# Replacements in an antibody Fv against a YopX domain protein

The target is a YopX protein domain-containing protein from Flavobacteriales: MKSIWTANYENNAIKIINTWFDGEPLYVNNDLQDKKFGLVSSNLTGHIINSKNEKEHIKATIFGWFKVDCILFISDKKIELTKEK

The starting antibody Fv: VH: QVQLQESGPGLVKPSETLSLTCTVSGGLTSNSLYSWIRQPPGKGLEWIGYITYSGRANYNPSLKSRVTISVDTAKNQFSLNLNSVTAADTAVYYCARYYRGDADDDDDDDDLVVWGQGTPVTVSS VL: DIVMTQSPLSLPVTPGEPASMSCRSSQSLVVVLGINALDWYLQKPGQSPQLLIYLASNRFSGVSDRFSGSGSGTNFTLKISRVEAEDVGVYYCMQPRQNLFTFGPGTKVDIK

Modelled complex:
Amino acid sequence: MKSIWTANYENNAIKIINTWFDGEPLYVNNDLQDKKFGLVSSNLTGHIINSKNEKEHIKATIFGWFKVDCILFISDKKIELTKEK
Amino acid sequence: QVQLQESGPGLVKPSETLSLTCTVSGGLTSNSLYSWIRQPPGKGLEWIGYITYSGRANYNPSLKSRVTISVDTAKNQFSLNLNSVTAADTAVYYCARYYRGDADDDDDDDDLVVWGQGTPVTVSS
Amino acid sequence: DIVMTQSPLSLPVTPGEPASMSCRSSQSLVVVLGINALDWYLQKPGQSPQLLIYLASNRFSGVSDRFSGSGSGTNFTLKISRVEAEDVGVYYCMQPRQNLFTFGPGTKVDIK
């Protein structure tokens, strides 16, 4: 079982997965950029390349006990995620 | 609902190994943590460690050198071995299951955190 | 290692009156804005511990709304708005961060 969150930002596809106990990967355009594991929280970092060919930093947090949720920031701006499952 | 039951000897000699088993009604699930916790007489709770369904374990650093937790999914059990016991290991030992996941979907909230009744273990001093 | 402390260690209460107890951690328990990894348990006499509050302020299913949790960072409070006889027991705070569980020493609540 797993939870999956996605976003599109500046033509970058972002995917974050919670796999219970096999880690929490962050994918950008299908490339793995970070993978962590935390019982109550995991902090993931990465980047995208924007339309001006500039690097923007990703910070994502997966958190929770009985219901797991995710919050995503890019360049310190909150980005809305879609929960796929 | 889901029930956890500790079993094992109530008396263990110093320097020997304490062995306990927790049986989980309905079986082990891949989305849960399985923990051992103990409580010395008149004292507070001390977490010993956990194991996942797949066998990944984490231990309290103060006990790590003496403790092993294992899982047997075919028998619906997980177990505790604590080596080289002393009187300080006298306690009530609890097993517990912690669900992790999406509890908002059709879950019975009573099953999210379940503790066994506890089993007293005395290390003869 | 995260050290948990609680005060008071003993809390005599009168039924019908409010009660309050504190939990302190040696390190911040902030997970993300507004979310703190701090749980509260009650162990009634002769029973296994039961979860009351998770992530500092969320009441667990079936827990009376007389119980409320608050606080952030390193300082946390559990309040009982009107104490009842069934509230007697030992209240433990616990942090589950970093794949390690750490309990506080407990606050023993007794009727005066």
């Amino acid at each position: 079982m797993k939870s999956i969150w996605t976003a599109n930002y500046e033509n970058n596809a972002i995917k974050i997965i919670n796999t219970w106990f096999d880690g929490e990967p962050l994918y950008v355009n299908n490339d793995l950029q970070d993978k962590k594991f935390g019982l109550v929280s995991s902090n993931l970092t990465g980047h995208i390349i924007n339309s001006k060919n500039e690097k923007e930093h990703i910070k994502a947090t997966i958190f929770g006990w009985f219901k797991v949720d995710c919050i995503l920031f890019i360049s310190d701006k909150k980005i809305e995620l879609t929960k796929e499952k | 609902q889901v029930q956890l039951q500790e079993s094992g000897p109530g008396l263990v000699k110093p320097s020997e190994t304490l062995s306990l088993t927790c049986t989980v009604s309905g079986g082990l699930t891949s989305n849960s943590l399985y923990s051992w916790i103990r409580q010395p007489p008149g004292k507070g709770l001390e977490w010993i460690g956990y194991i996942t369904y797949s066998g990944r374990a984490n231990y309290n650093p103060s006990l790590k050198s003496r403790v092993t937790i294992s899982v047997d999914t075919a028998k619906n059990q997980f177990s505790l071995n604590l080596n080289s016991v002393t009187a300080a290991d006298t306690a009530v030992y609890y097993c517990a299951r912690y669900y992790r996941g999406d509890a908002d979907d059709d879950d019975d909230d009573d099953d999210l955190v379940v503790w066994g009744q506890g089993t007293p273990v005395t290390v003869s001093s | 290692d995260i050290v948990m402390t609680q005060s008071p260690l003993s809390l005599p209460v009168t039924p019908g009156e409010p009660a309050s107890m504190s939990c302190r951690s040696s390190q911040s328990l902030v997970v993300v804005l507004g979310i703190n990894a701090l749980d509260w348990y009650l162990q009634k006499p002769g029973q296994s511990p039961q979860l009351l509050i998770y992530l500092a302020s969320n009441r667990f299913s079936g827990v009376s709304d007389r119980f409320s949790g608050s606080g952030s960072g390193t300082n946390f409070t559990l309040k009982i708005s009107r104490v009842e006889a069934e509230d007697v027991g030992v209240y433990y705070c616990m942090q589950p961060r970093q794949n390690l569980f750490t309990f506080g020493p407990g606050t023993k609540v007794d009727i005066k």

Binder residues are labelled heavy or light and numbered sequentially along each chain; unlabelled residues are the target's. All structures and outcomes come from prediction, not from the lab.

The site is rich in hydrophobic loop residues. Initially, the heavy chain meets W20, F21 and L39, the light chain covers F37, V40 and F63, and both touch W65 and F66. Each mutant is compared with the working design, the best so far.

## Heavy S30→T/Y99→T/R100→K, light F101→Y

What happens when lysine replaces the CDR-H3 arginine in this set?

Result: The mutant is predicted to be neutral and is not kept. Heavy K100 preserves the salt bridge to E24 and hydrogen-bonds to the backbone of W20 instead of G38 and L39. Light Y101 loses W65, while heavy T99 gains a backbone bond there, so the changes may offset each other.

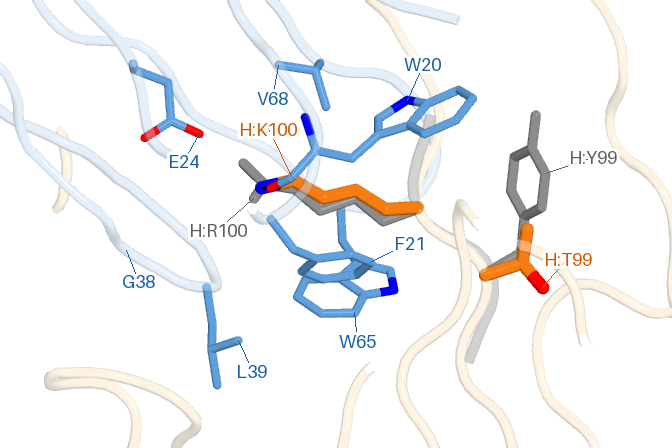
Heavy R100→K/Y99→T near W20, E24 and W65, with old side chains gray, new ones orange and target residues blue. The close-ups each come from a single predicted structure, whose polar contacts are dashed; the text follows the consensus of the predictions, so the two can differ.

## Heavy N31→I/Y99→S/D104→S, light I35→L

How does a more hydrophobic neighbor for W20 fare alongside these replacements?

Result: The predicted effect is neutral, and the starting design stays. Heavy I31 rests on W20 as asparagine does, and light L35 still covers F63. Heavy positions 99 and 104 contribute little contact before or after.

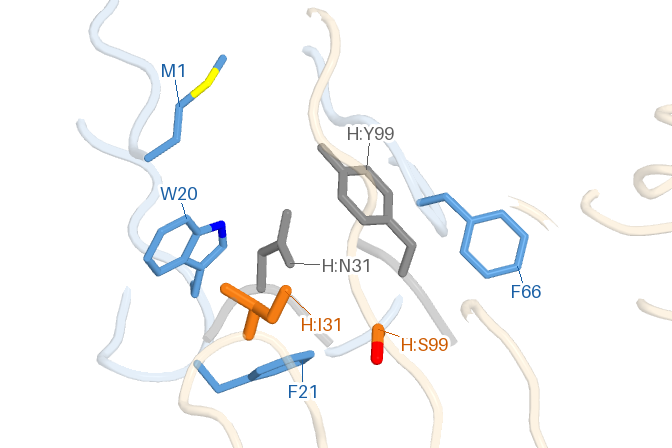
Heavy N31→I/Y99→S with W20, F21 and F66.

## Heavy R100→Y/G101→P

What does an aromatic ring followed by proline do in CDR-H3?

Result: By the model, binding is about as likely, so neither replacement is kept. Heavy Y100 gives up arginine's salt bridge and hydrogen bonds but lies against W20, F21, W65 and F66, and heavy P101 meets F66. Nonpolar packing may compensate for the lost polar contacts.

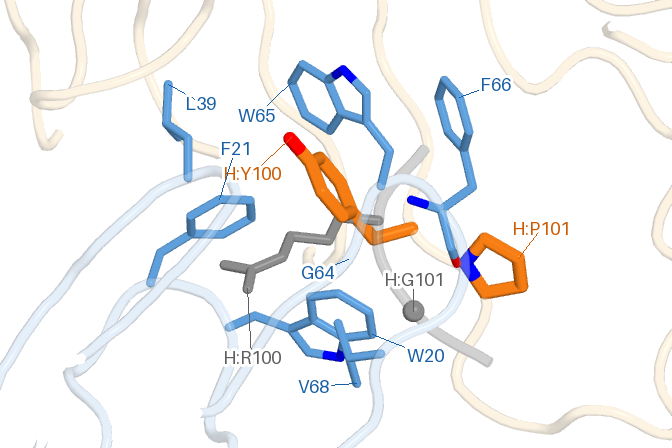
Heavy R100→Y/G101→P among W20, F21, W65 and F66.

## Heavy G101→A, light A37→V/F60→W/P96→K

What follows from enlarging these side chains?

Result: This mutant is less likely to bind, by the model, and is dropped. Heavy A101 gains backbone bonds with F66 and V68, but light D39 loses its hydrogen bond to W65. Light K96 puts a charge against nonpolar V40 and W65, a plausible cost.

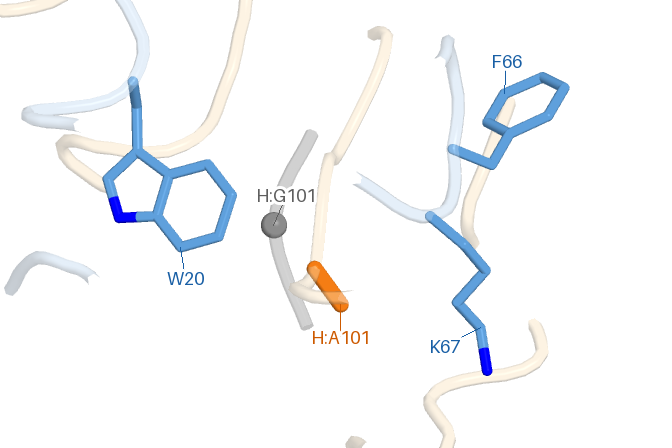
Heavy G101→A beside W20, F66 and K67.

## Heavy S32→N/L33→K/Y99→F, light A37→I

How do a charge in CDR-H1 and extra bulk in CDR-L1 fare?

Result: The set is predicted to be strongly deleterious and is discarded. No reliable complex emerges, so new contacts cannot be read. In the working design, heavy L33 touches L39 and light A37 touches V40; charge or crowding could disturb that patch.

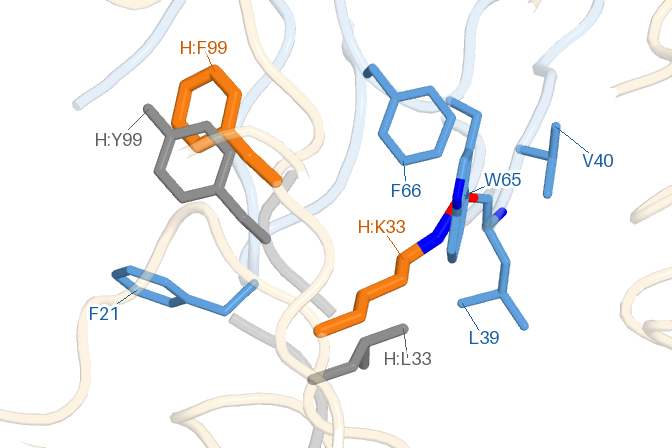
Heavy L33→K/Y99→F with F21, L39, W65 and F66.

## Heavy G101→D/D104→E, light Y54→R/F60→W

What happens when charges are placed around F66?

Result: By the model, binding is far less likely, and the mutant is rejected. Its placement is too uncertain to interpret. Light Y54 and light F60 originally flank F66, so exchanging one ring for arginine may remove useful packing.

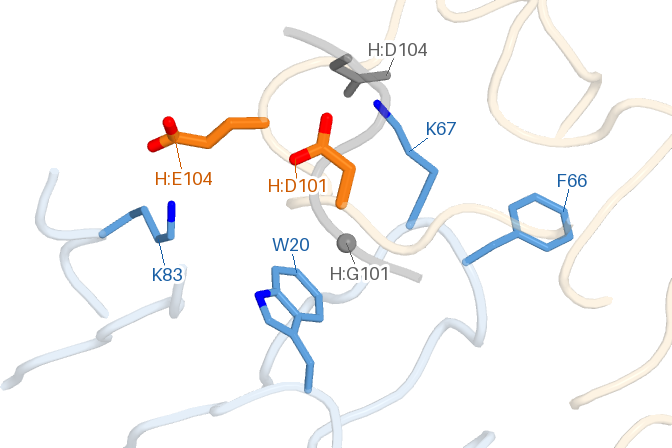
Heavy G101→D/D104→E with F66, K67 and K83.

## Heavy Y99→H/G101→Q/A103→K, light V32→L

What do longer side chains at heavy 101 and 103 bring to this set?

Result: The mutant is predicted to be beneficial and becomes the working design. Heavy Q101, where glycine only grazes the target, forms backbone bonds with F66 and V68 and leans on K67. Heavy K103 adds a backbone bond to V68 and a salt bridge to D69, while light L32 retains T61 and F63. The strand-like pairing may help, though no replacement is tested alone.

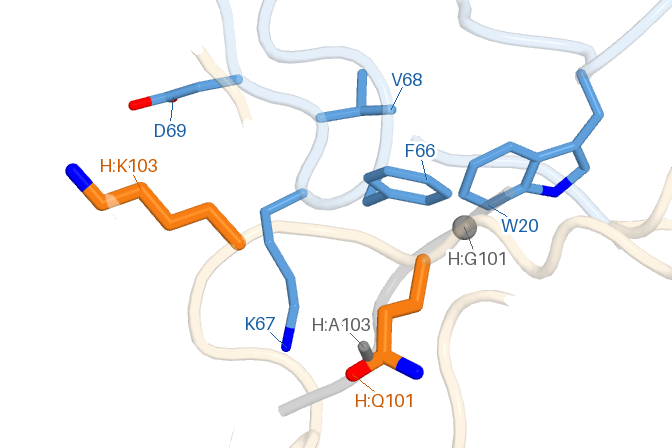
Heavy G101→Q/A103→K along F66, K67, V68 and D69.

## Heavy N31→Q/V113→N

How do these amides suit their aromatic neighbors?

Result: The pair is more likely to bind, by the model, and both replacements carry forward. Heavy Q31 still touches W20, and heavy N113 still touches F66. The contacts do not explain the gain.

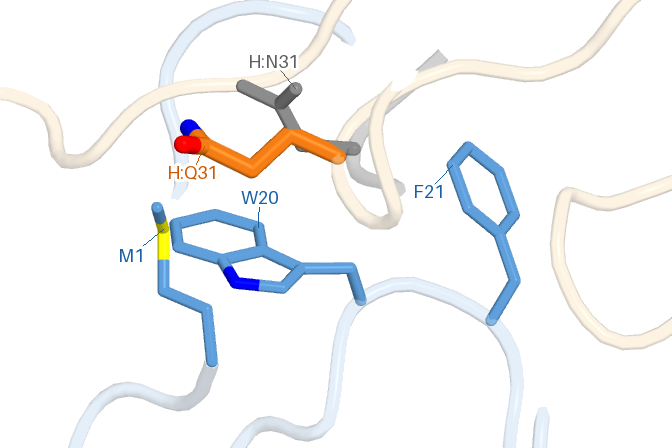
Heavy N31→Q near M1, W20 and F21.

## Heavy Y50→V/N113→S

What is the effect of smaller side chains beside L39 and F66?

Result: Together they are predicted to be deleterious, and neither is kept. Heavy S113 stays against F66, but heavy V50 in CDR-H2 no longer reaches L39, and light N99 loses F37. Tyrosine's reach probably helps cover this hydrophobic loop.

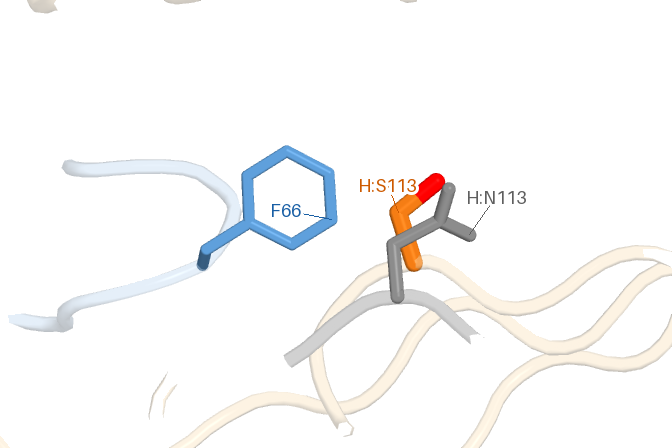
Heavy N113→S beside F66.

## Heavy Y98→F/Q101→G

What happens without the tyrosine hydroxyl and the glutamine side chain?

Result: The model makes binding less likely, so the working design stands. Heavy F98 keeps W65 but loses F66. Heavy G101 retains the backbone bonds yet loses K67, suggesting that side-chain packing matters beyond the pairing itself.

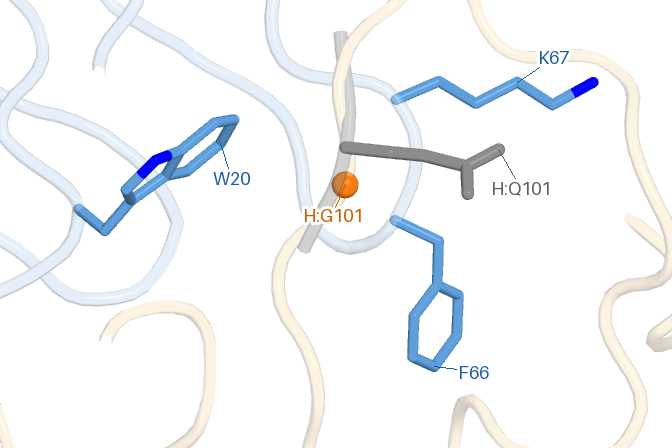
Heavy Q101→G with W20, F66 and K67.

## Heavy Q31→I/T52→M/R56→W/D102→T

How does a less charged, more hydrophobic heavy chain fare?

Result: The prediction is strongly deleterious, and the set is dropped. Heavy M52 and heavy W56 gain F37, but heavy T102 lacks aspartate's salt bridge to K83 and hydrogen bond to S3. The bonds from heavy S54 to D22 and heavy Q101 to V68 also disappear. Added packing apparently cannot cover these losses.

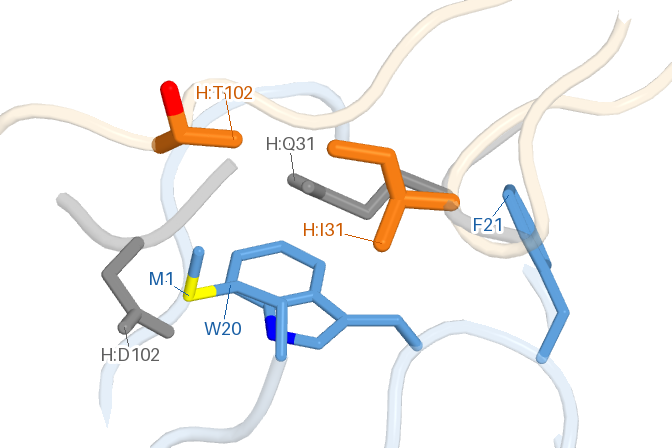
Heavy Q31→I/D102→T near M1, W20 and F21, with the old binder laid onto the new pose.

## Heavy S30→T/L33→Y/T52→G/Y98→H

What comes of reshaping the surface around F21?

Result: This mutant is much less likely to bind, by the model, and is not kept. Heavy Y33 hydrogen-bonds to the W20 backbone but loses F21, as does heavy G52, although heavy T30 gains it. Heavy H98 loses F66. Poorer fit around these rings may be responsible.

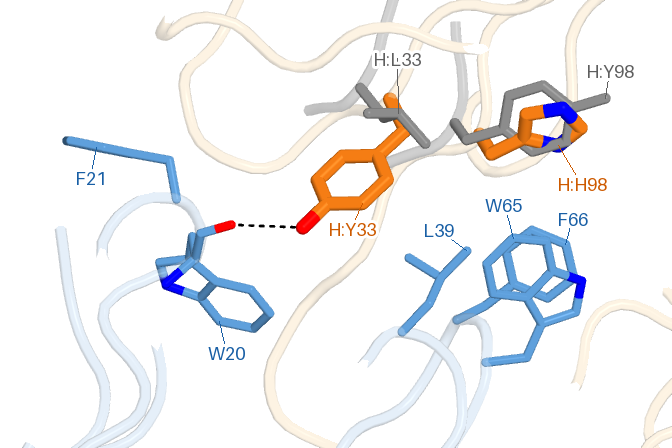
Heavy L33→Y/Y98→H with W20, F21, L39, W65 and F66.

## Heavy S30→Y/R100→S/L112→I, light D39→S

How do serines at hydrogen-bonding positions perform in this set?

Result: A strongly deleterious effect is predicted, and the mutant is discarded. Heavy S100 keeps only W20, losing arginine's backbone bonds and its packing on F21 and V68. Light S39 loses the bond to W65, and heavy I112 leaves F66. Given the earlier lysine and tyrosine mutants, size may matter more than charge at heavy 100.

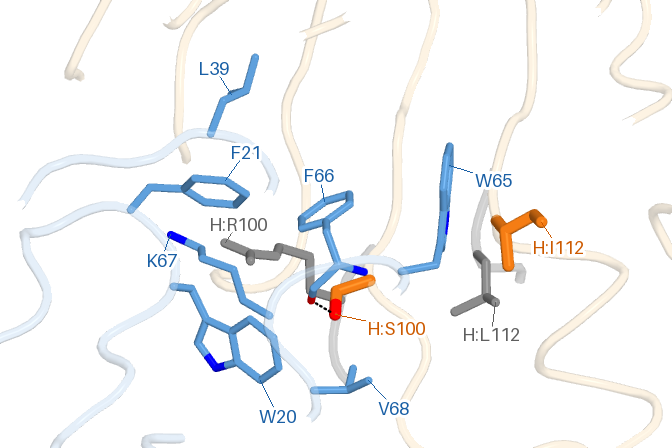
Heavy R100→S/L112→I among W20, F21, W65, F66 and V68.

## Heavy L33→K/D102→S/L112→M, light P96→Y

What happens when one charge is added and another removed?

Result: Binding is far less likely, by the model, so nothing carries forward. Heavy K33 loses L39, and heavy S102 trades the K83 salt bridge for a hydrogen bond; either could contribute. Light Y96 still meets V40 and W65, but light A37 loses V40, perhaps through crowding.

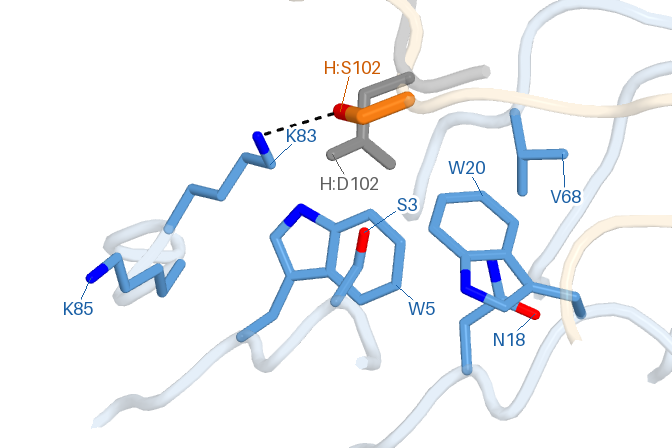
Heavy D102→S with S3, W20 and K83.

## Heavy Q31→N/Q101→I/K103→A, light N58→I

What do two reversions and two isoleucines do?

Result: The set is predicted to be neutral and is not adopted. Heavy I101 and heavy A103 preserve the backbone pairing and packing along K67 and D69, while heavy N31 keeps W20. Light I58 makes no lasting contact. The particular glutamines and lysine therefore seem dispensable here.

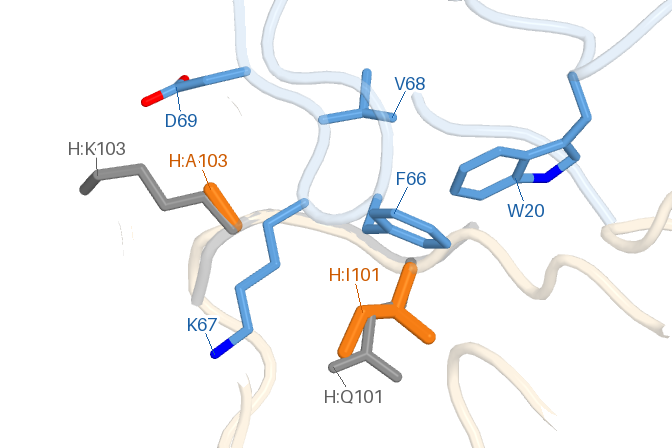
Heavy Q101→I/K103→A along F66, K67, V68 and D69.

## Heavy S32→G/L33→K, light L32→I/L55→F

How does heavy K33 fare with different light-chain hydrophobes?

Result: The mutant is predicted to be strongly deleterious and is rejected. Light I32 gains I71 and F73, and light F55 gains V40, but light V31 and light A37 lose V40. Heavy K33 loses F21. Every mutant carrying this lysine fares much worse, which implicates it without isolating it.

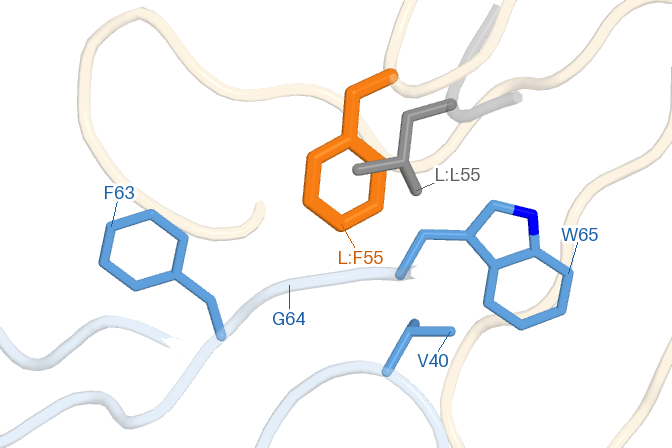
Light L55→F with V40, G64 and W65.

## The final design

The best design carries heavy N31→Q/Y99→H/G101→Q/A103→K/V113→N and light V32→L: VH: QVQLQESGPGLVKPSETLSLTCTVSGGLTSQSLYSWIRQPPGKGLEWIGYITYSGRANYNPSLKSRVTISVDTAKNQFSLNLNSVTAADTAVYYCARYHRQDKDDDDDDDDLNVWGQGTPVTVSS VL: DIVMTQSPLSLPVTPGEPASMSCRSSQSLVVLLGINALDWYLQKPGQSPQLLIYLASNRFSGVSDRFSGSGSGTNFTLKISRVEAEDVGVYYCMQPRQNLFTFGPGTKVDIK

By the model, it is far more likely to bind than the start, with moderate confidence in its interface.

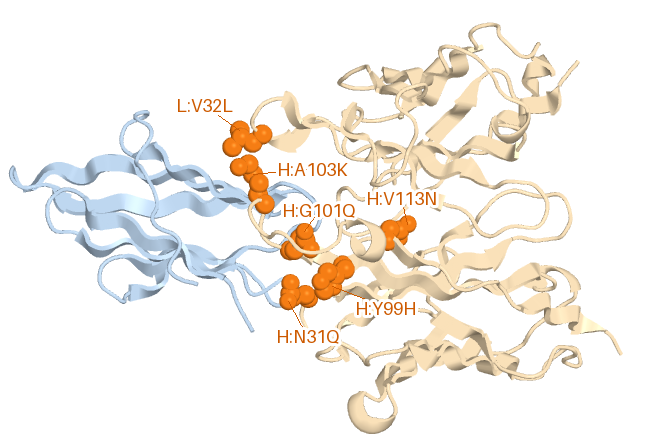
The final complex, with the target pale blue, the binder pale orange and side chains that differ from the start as orange spheres.

## What this target wants

Most replacements are tested in groups, so individual preferences are inferences. The predictions favor hydrophobic cover for F21 and L39, using leucine at heavy 33 and tyrosine at heavy 50, plus a large side chain at heavy 100. Around V40, W65 and F66, they favor heavy Y98, heavy L112 and light Y54 for packing, compact light A37 and light P96, and light D39 as a hydrogen-bond acceptor. Heavy N113 also belongs to the favored combination, for unclear reasons.

Along F66 to D69, they favor CDR-H3 backbone pairing, with glutamine or isoleucine at heavy 101, lysine or alanine at heavy 103, and aspartate at heavy 102 facing K83. They disfavor lysine at heavy 33, extra bulk near V40, and small replacements that give up established packing or polar bonds.